The target is a DUF1492 domain-containing protein from Bacillota: MTKQELSQLYYLNREIEQLKNRITELECVATSTSSRITGMPHALGISDKVGKYAAEIADLKELLDLNLKKCFYELNRLNRYIESIDNSEMRMILSLRYINGLSWEQVAASISPYATEDSIRMRHNRYLREH

The starting binder is a nanobody, numbered sequentially along its chain: QVQLVESGGGLVQPGGSLRLSCVASGFIFSIYPMNWFRQAPGKEREFVAGVSIVGGTTYYADSVKGRFTVSRDDAKNTVYLQMNSLKPEDTGVYYCKRGGIGGGPGLWGQGTQVTVSS

The two are predicted to dock like this:
């Protein structure tokens, strides 16, 4: 598995959060528009806009669901890759970094009281180059 | 808003037990690894335990292996830390952290105090 594939996970996670935020924003706007329908009438234009918000929200929710499934697929693939690694310390390093989301400093501290951030990162980079 | 709220800390005697909870809101909990860290006064935060999203795989610092158990309940947006056989060196503020997928930045909670003292 490459650094490029790991970067894909990062961008996928960010896209998922952006979709969630966009859905929340539109739901807020749609609720405000529906409340104004009960006030001074802007009749046909307001009804059309509420329908457009509902359709966009549904489309974004479907896209969010697809991206969540892709995220779980990619994380399962990453987990299977790490489980296939013979060296148990390398499995731990990659799991803590890429599955548990620790910084390189935190990974080093978790592996050994004598491991340094630089030593762990160098071992990680060497492993990915050779495999 | 995006939040992590820890609870369950307190004062306990050596050898005692505590169960910490961290309730998450404002994000899709099920796609994030969740971690516990602790900080003793005058020291840096250190990793304690973490749980992944896939199969619930768990990870522990050597100093807590066999004594602490981390778990998650995605239906309740909650991660737990069961702490048994507590020692004075376990004293500190315990933080819940949402891990960053693919090496991204994490999100920290406010912390809950754990004090182990006779």
């Amino acid at each position: 598995m490459t650094k490029q594939e790991l970067s894909q996970l990062y961008y996928l996670n960010r896209e998922i959060e952006q979709l969630k935020n966009r859905i929340t924003e539109l739901e807020c706007v749609a609720t405000s528009t529906s409340s104004r329908i009960t006030g001074m009438p802007h009749a046909l234009g307001i009804s059309d806009k509420v329908g457009k918000y509902a359709a966009e929200i549904a489309d974004l929710k479907e896209l969010l669901d697809l991206n969540l499934k892709k995220c779980f697929y990619e994380l399962n693939r990453l987990n299977r890759y790490i489980e296939s690694i013979d060296n148990s310390e390398m499995r731990m390093i990659l799991s803590l970094r890429y599955i548990n989301g620790l910084s390189w400093e935190q990974v080093a501290a978790s592996i050994s009281p004598y491991a340094t951030e630089d030593s762990i990162r160098m071992r990680h980079n060497r492993y990915l180059r050779e495999h | 808003q995006v939040q992590l709220v820890e609870s369950g800390g307190g004062l306990v005697q050596p050898g005692g037990s505590l169960r910490l909870s961290c309730v998450a809101s404002g994000f899709i909990f099920s796609i994030y690894p969740m971690n516990w860290f602790r900080q003793a006064p005058g020291k840096e935060r250190e990793f304690v335990a973490g749980v992944s999203i896939v199969g619930g795989t768990t990870y522990y610092a050597d100093s807590v292996k066999g004594r602490f158990t981390v778990s998650r309940d995605d239906a309740k947006n909650t991660v737990y830390l069961q702490m048994n056989s507590l020692k004075p060196e376990d004293t500190g503020v315990y933080y819940c952290k949402r891990g960053g997928i693919g090496g991204g930045p994490g999100l920290w909670g406010q912390g809950t105090q754990v004090t182990v003292s006779s």

All structures here are computed, and every change in binding reflects how a model rates the predicted interface, not a measurement.

## Positions 50, 54 and 102

The binder's Val54 rests against the target's Leu75, Asn76 and Asn79. Its Gly50 grazes target Asn100, and its Gly102 brushes Leu6, Leu9, Tyr10 and Tyr98. What happens to predicted affinity when G50T+V54K+G102V is introduced?

It falls, and the starting design remains the current lead. The mutant has no reliable docked structure. Added bulk at the glycines or a charge beside target Leu75 could be responsible, but we cannot separate them.

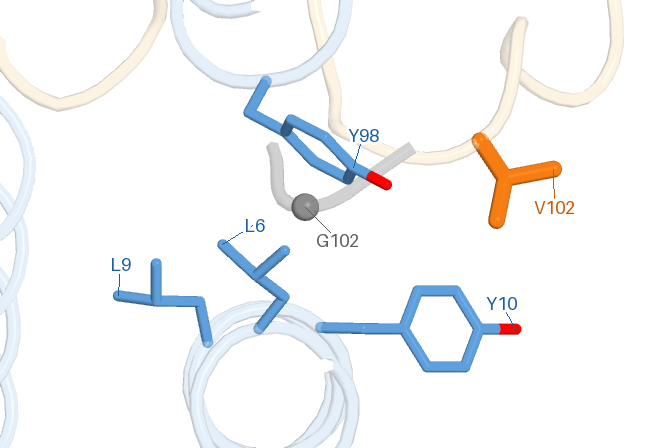
G102V overlaid on the earlier pose near target Leu6, Leu9, Tyr10 and Tyr98, with the old side chain gray, the new one orange and target residues blue. Here and below, any dashes link polar atoms that lie close in one sampled model; the text follows the consensus of the predictions, so the two can differ.

## The CDR3 glycines

In the binder, Gly100 lightly meets target Gly101, Gly104 skims target Tyr10, and Gly102 sits as before. If we dropped G100L+G102S+G104L from the panel, would we miss a better binder?

No, predicted binding declines, so we can let it go. The model cannot place this mutant with confidence. Glycine permits backbone shapes that other residues resist, and this loop may need that freedom.

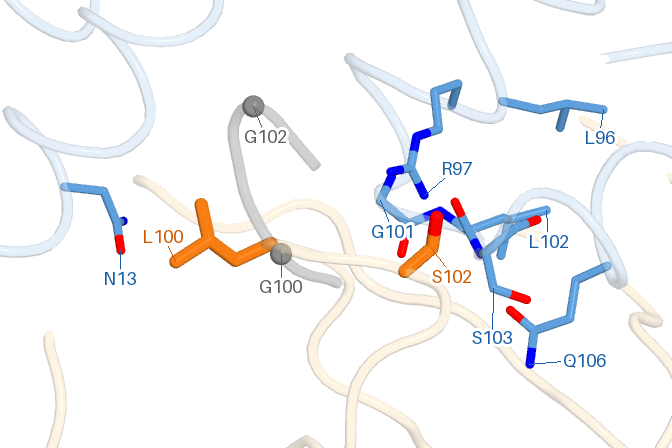
G102S and G100L overlaid on the earlier pose, with target Asn13, Arg97, Gly101 and Leu102.

## Position 33

The binder's Pro33, in CDR1, nestles against target Ile99 and Asn100. If P33Q went in, would the modelled complex be more or less stable?

Less stable, and we keep proline. No dependable pose emerges. Proline's compact ring probably both fits this spot and restrains the loop, which a flexible, polar glutamine would do poorly.

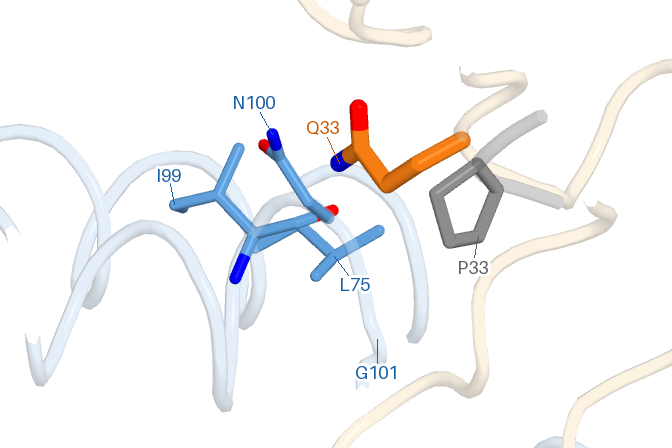
P33Q beside target Ile99, Asn100 and Gly101.

## Positions 33 and 101

Along with Pro33, consider the binder's Ile101, which leans on target Leu9 and Leu75. Would P33E+I101L compromise the binder's predicted hold?

Yes, it likely would, and the current lead stands. The docking is again uncertain. Losing proline has already proved costly alone, so I suspect the glutamate more than the conservative leucine.

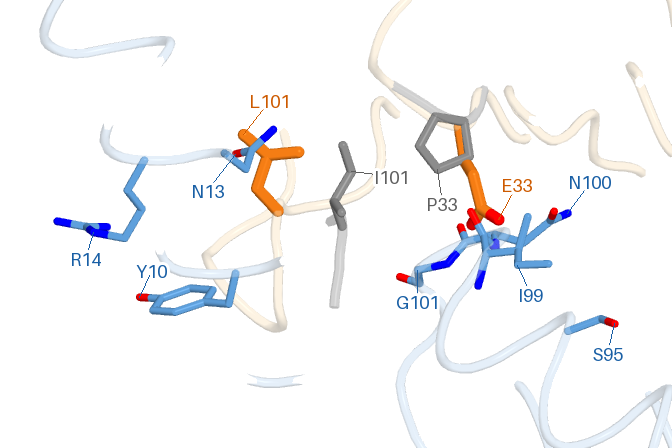
I101L and P33E overlaid on the earlier pose, with target Tyr10, Asn13, Ile99 and Asn100.

## Positions 30 and 59

The binder's Ser30 only grazes target Phe72. Its Tyr59 hydrogen-bonds to target Ser95 and lies against Ser95, Leu96 and Asn100. What does S30G+Y59L do to predicted affinity?

Affinity rises in the model, and this mutant becomes the current lead. Gly30 still grazes Phe72, while Leu59 gives up the hydrogen bond and meets target Met92, Leu96 and Asn100. A backbone hydrogen bond appears between binder Gly100 and target Gly101, though binder Ile28, Val54 and Ile101 lose contact with target Leu68, Asn79 and Leu75, respectively. Leucine may suit the greasy methionine and leucine patch, but two residues have changed together.

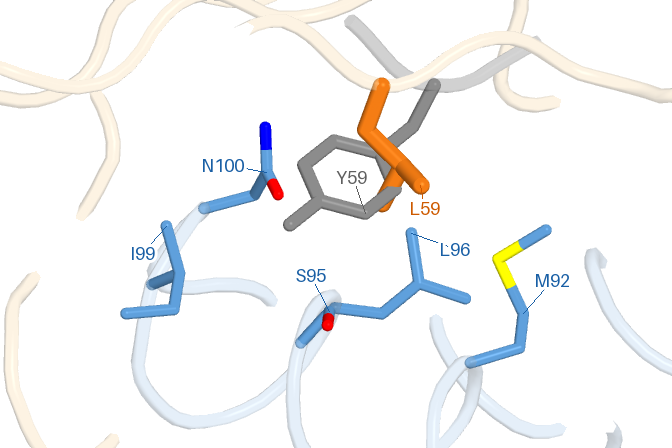
Y59L among target Met92, Ser95, Leu96 and Asn100.

## Position 59

L59Y takes the binder's Leu59 away from target Met92, Leu96 and Asn100 and restores tyrosine, leaving Gly30 in place. Would skipping this mutant cost us a better binder?

No, predicted binding drops sharply, and leucine stays. The model finds no convincing complex. Gly30 evidently cannot sustain the gain alone, which points to Leu59 as important.

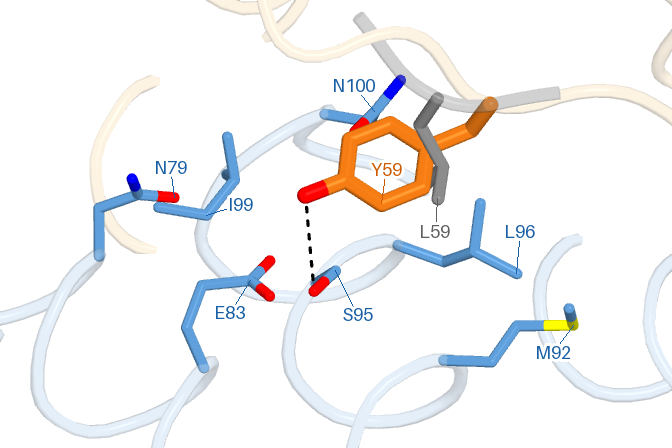
L59Y beside target Met92, Ser95, Leu96 and Asn100.

## Positions 31, 33 and 35

The binder's Ile31 touches target Ile16 and makes a backbone hydrogen bond to Asn13. Its Pro33 meets target Ile99 and Asn100, and its Asn35 hydrogen-bonds to both the backbone and side chain of that Asn100. With I31H+P33K+N35P, is the modelled complex more or less stable?

Far less stable, so none is kept. There is no trustworthy pose to inspect. Proline cannot supply asparagine's hydrogen bonds, but any of the three replacements could contribute.

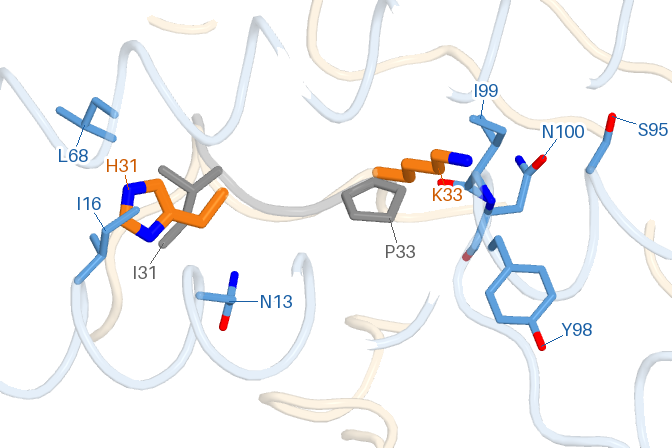
I31H and P33K overlaid on the earlier pose, with target Asn13, Ile16, Ile99 and Asn100.

## Positions 33 and 99

The binder's Gly99 skims target Asn100 and Gly101, near the stretch that Pro33 covers. Is P33K+G99A likely to loosen the predicted grip?

Yes, severely, and the current lead is unchanged. The binder's placement becomes unreliable. That fits the earlier losses of Pro33, although alanine's methyl group may also be unwelcome.

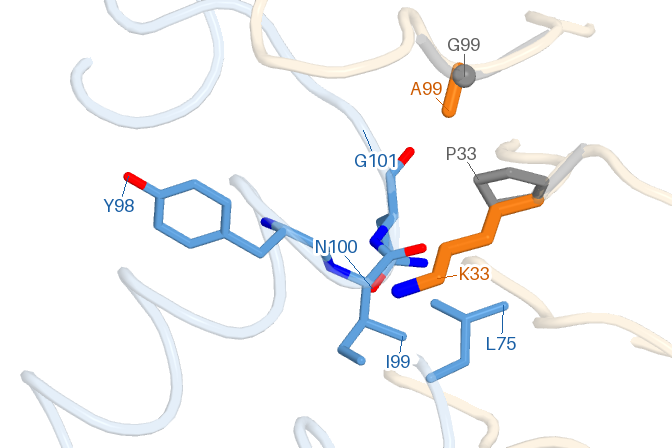
P33K and G99A overlaid on the earlier pose, with target Tyr98, Ile99, Asn100 and Gly101.

## Position 99

Now leave Pro33 in place and change only the binder's Gly99, beside target Asn100 and Gly101. What happens to predicted affinity with G99H?

It falls steeply, so glycine stays. The model cannot settle on a binding mode. Light contact need not mean spare room: a histidine ring may crowd the target's backbone or distort the binder's loop.

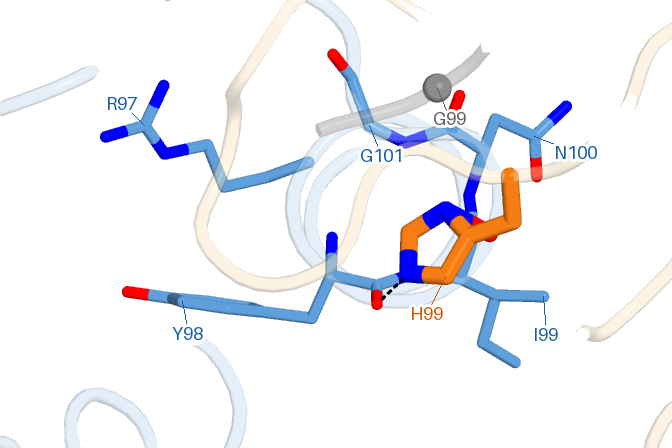
G99H near target Ile99, Asn100 and Gly101.

## Position 54

In the current lead, the binder's Val54 touches target Leu75 and Asn76. I'm tempted to drop V54F from the panel. Would that mean missing a better binder?

Yes, predicted binding improves greatly, and this is now the current lead. Phe54 lies against target Cys71 and Phe72. Its neighbours adjust: binder Ser52 reaches target Leu75, and binder Ile53 trades Phe72 for Leu9 and Cys71. The aromatic ring probably covers this hydrophobic stretch of helix more fully than valine can.

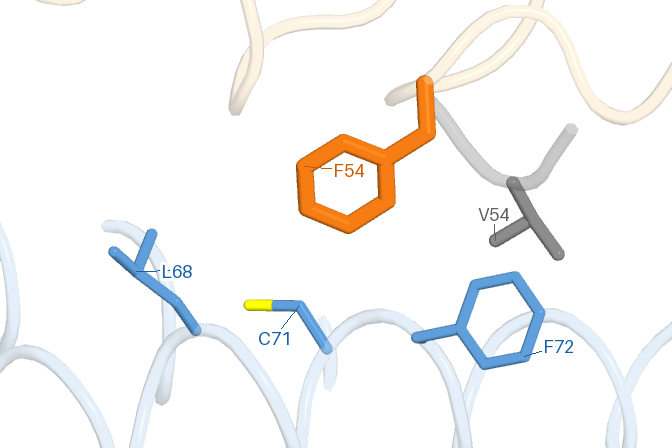
V54F with the old binder overlaid on the new pose, beside target Leu68, Cys71 and Phe72.

## Positions 53, 57 and 101

The binder's Ile53 now contacts target Leu9, Cys71 and Leu75. Its Thr57 touches and hydrogen-bonds to target Asn79, and its Ile101 rests on target Tyr10. Would I53M+T57S+I101L make the modelled complex more or less stable?

More stable, and all three pass into the current lead. Met53 keeps Leu9 and Leu75, Ser57 merely brushes target Asn79 and Ile99, and Leu101 spreads across target Leu9, Tyr10 and Gly101. Better nonpolar fit may outweigh the lost hydrogen bond, though no single replacement can claim the credit.

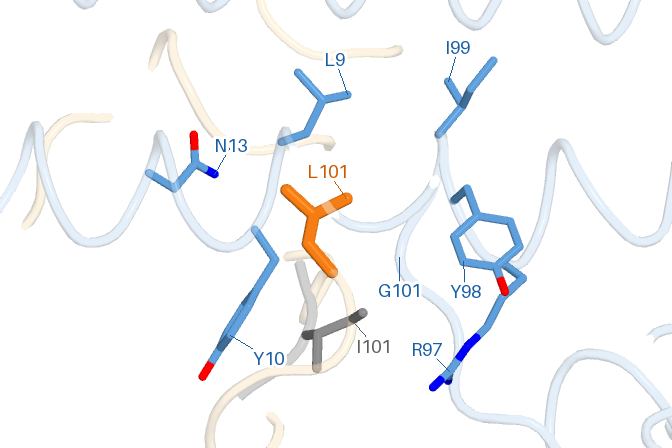
I101L among target Leu9, Tyr10 and Gly101.

## Positions 33, 53 and 59

The binder's Pro33 sits on target Ile99 and Asn100, Met53 on Leu9 and Leu75, and Leu59 on Met92, Ser95, Leu96 and Asn100. Would P33E+M53V+L59Y weaken the predicted hold?

Yes, drastically, and we carry none forward. No credible pose remains. Replacing Pro33 and restoring Tyr59 have each hurt alone, so this tells us little about valine.

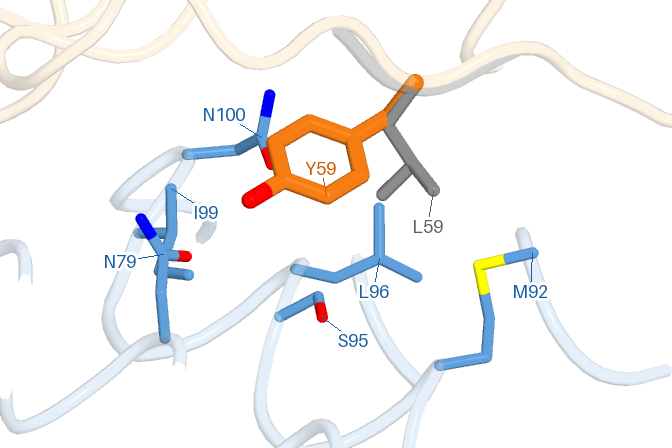
L59Y overlaid on the earlier pose, with target Met92, Ser95, Leu96 and Asn100.

## Position 28

The binder's Ile28 lies along target Ile16, Glu17 and Lys20, with a backbone hydrogen bond to Glu17. Where does predicted affinity go with I28L?

It holds about steady, and the current lead keeps isoleucine. Leu28 makes only glancing contact with Ile16 and Glu17. Since looser contact costs so little, this part of the interface probably contributes modestly.

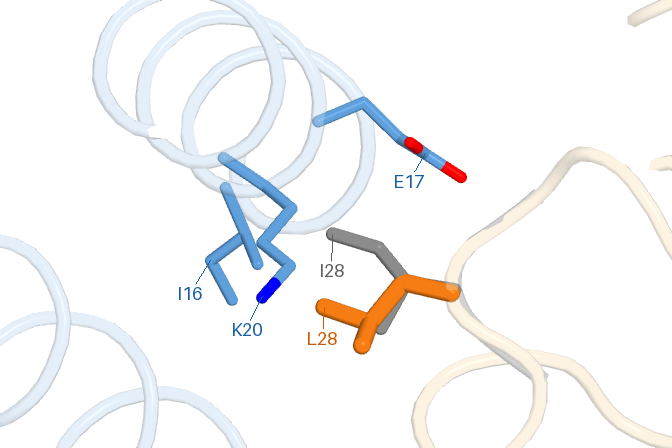
I28L beside target Ile16, Glu17 and Lys20.

## Position 32

The binder's Tyr32 presses against target Glu17 and hydrogen-bonds to it. If we left Y32T off the panel, would we overlook a better binder?

No, it is predicted to bind about the same, and tyrosine stays. Thr32 has no consistent contact with the target. Perhaps water satisfies Glu17 nearly as well as tyrosine does, making that hydrogen bond dispensable.

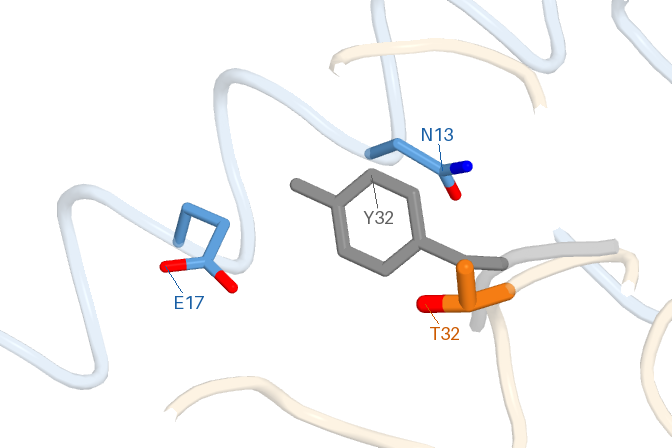
Y32T near target Asn13 and Glu17.

## Position 31

Next door, the binder's Ile31 fits against target Asn13 and Ile16, its backbone hydrogen-bonded to Asn13. With I31S, would the modelled complex be more or less stable?

Much less stable, so we retain isoleucine. Ser31 only skims target Asn13, Ile16 and Leu68. A small polar side chain probably leaves this largely hydrophobic patch uncovered, and may no longer steady the backbone for its hydrogen bond.

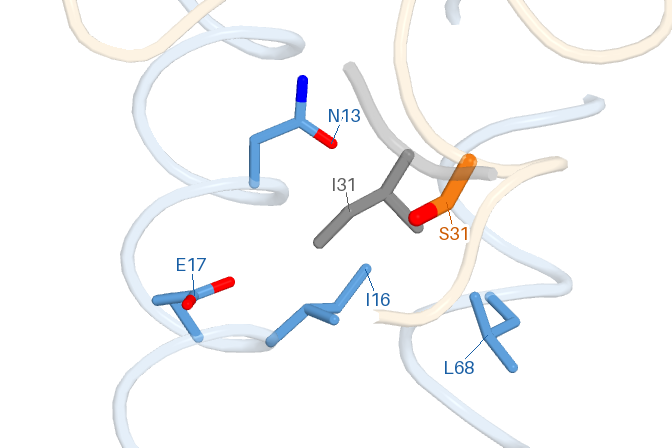
I31S among target Asn13, Ile16, Glu17 and Leu68.

## Positions 32 and 54

The binder's Tyr32 engages target Glu17, while its Phe54 covers target Cys71 and Phe72. Would Y32E+F54L compromise the predicted hold?

Yes, it likely would, and the current lead stands. Glu32 forms a salt bridge with target Arg14, and Leu54 still meets Cys71 and Phe72, but binder Pro33 loses target Ile99 and binder Met53 loses target Leu75. Since threonine was tolerated at 32, I suspect the missing ring at 54, though glutamate's charge near target Glu17 could also matter.

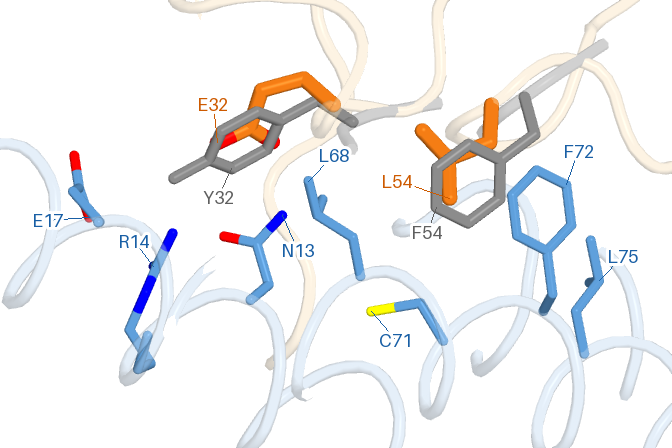
F54L and Y32E with target Arg14, Glu17, Cys71 and Phe72.

## Positions 53, 54 and 59

The binder's Met53 contacts target Leu9 and Leu75, Phe54 contacts Cys71 and Phe72, and Leu59 contacts Met92, Ser95, Leu96 and Asn100. M53I+F54V+L59Y restores their starting residues. What happens to predicted affinity?

It falls a long way, so we keep the current lead. Ile53 shifts to target Phe72 and Leu75, Val54 returns to Leu75, Asn76 and Asn79, and Tyr59 just brushes Asn100. Binder Tyr32 and Leu101 pick up target Asn13, but Ile31 loses its hydrogen bond there and Leu101 leaves target Tyr10. The binder seems to settle differently, with poorer hydrophobic coverage.

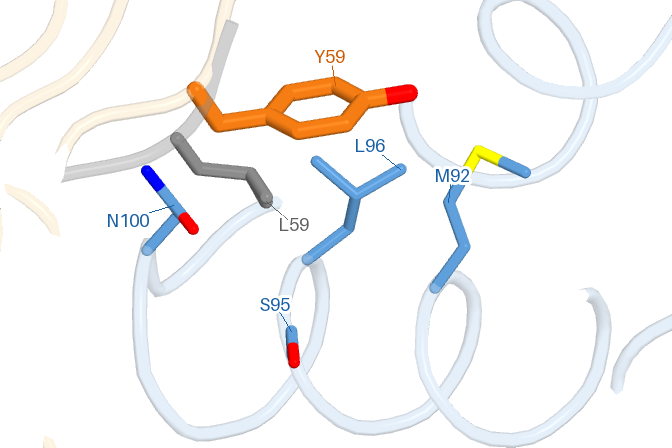
L59Y near target Met92, Ser95, Leu96 and Asn100.

## Positions 53 and 54

Now keep the binder's Leu59 and change only Met53, on target Leu9 and Leu75, and Phe54, on target Cys71 and Phe72. Would dropping M53V+F54V mean missing a better binder?

No, predicted binding declines, and neither is kept. Val53 meets target Phe72 and Leu75, and Val54 meets Leu75 and Asn76. Binder Ile31 again loses its hydrogen bond to target Asn13, which now pairs with binder Tyr32. Two short side chains probably cannot span the same surface. The loss is milder than in the previous mutant, consistent with Leu59 helping, although position 53 differs too.

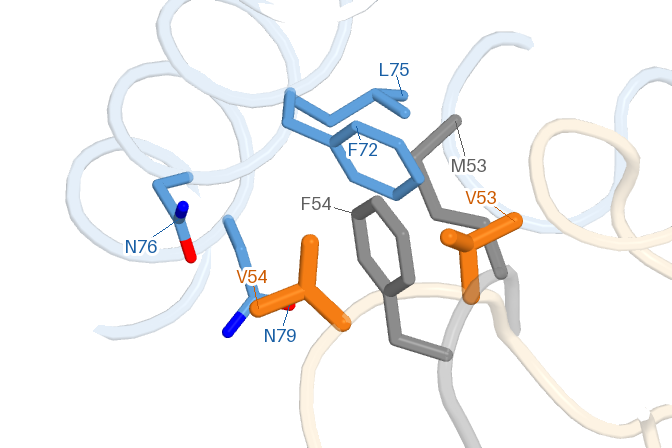
F54V and M53V with the old binder overlaid on the new pose, beside target Phe72, Leu75, Asn76 and Asn79.

## What this target wants

The best design carries S30G+I53M+V54F+T57S+Y59L+I101L. Its interface is confidently modelled, and it is predicted to bind far better than the start: QVQLVESGGGLVQPGGSLRLSCVASGFIFGIYPMNWFRQAPGKEREFVAGVSMFGGSTLYADSVKGRFTVSRDDAKNTVYLQMNSLKPEDTGVYYCKRGGLGGGPGLWGQGTQVTVSS

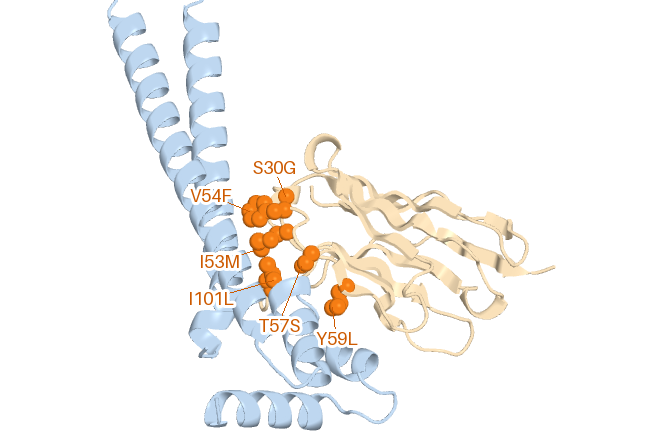
The whole final complex, with the target pale blue, the binder pale orange and side chains that differ from the start as orange spheres.

The predictions favor well-fitted hydrophobic side chains on the target's helices. The clearest cases in the binder are an aromatic Phe54 against target Cys71 and Phe72, an aliphatic Leu59 against Met92 and Leu96, and Ile31 against Asn13 and Ile16. Binder Met53 and Leu101 add coverage around target Leu9, though their benefit appears only together with Ser57.

Around target Ile99, Asn100 and Gly101, the predictions favor keeping the binder's Pro33, its hydrogen-bonding Asn35 and its CDR3 glycines, although only Pro33 and Gly99 are tested singly. The binder's framework residues Phe37 and Phe47 cover target Leu102 and are never varied. Binder positions 28 and 32 look more forgiving.

The models disfavor long polar or charged side chains at binder position 33, bulk at 99, serine at 31, smaller residues at 54 and tyrosine at 59. Against this target, they appear to reward nonpolar fit more than an extra side-chain hydrogen bond or salt bridge.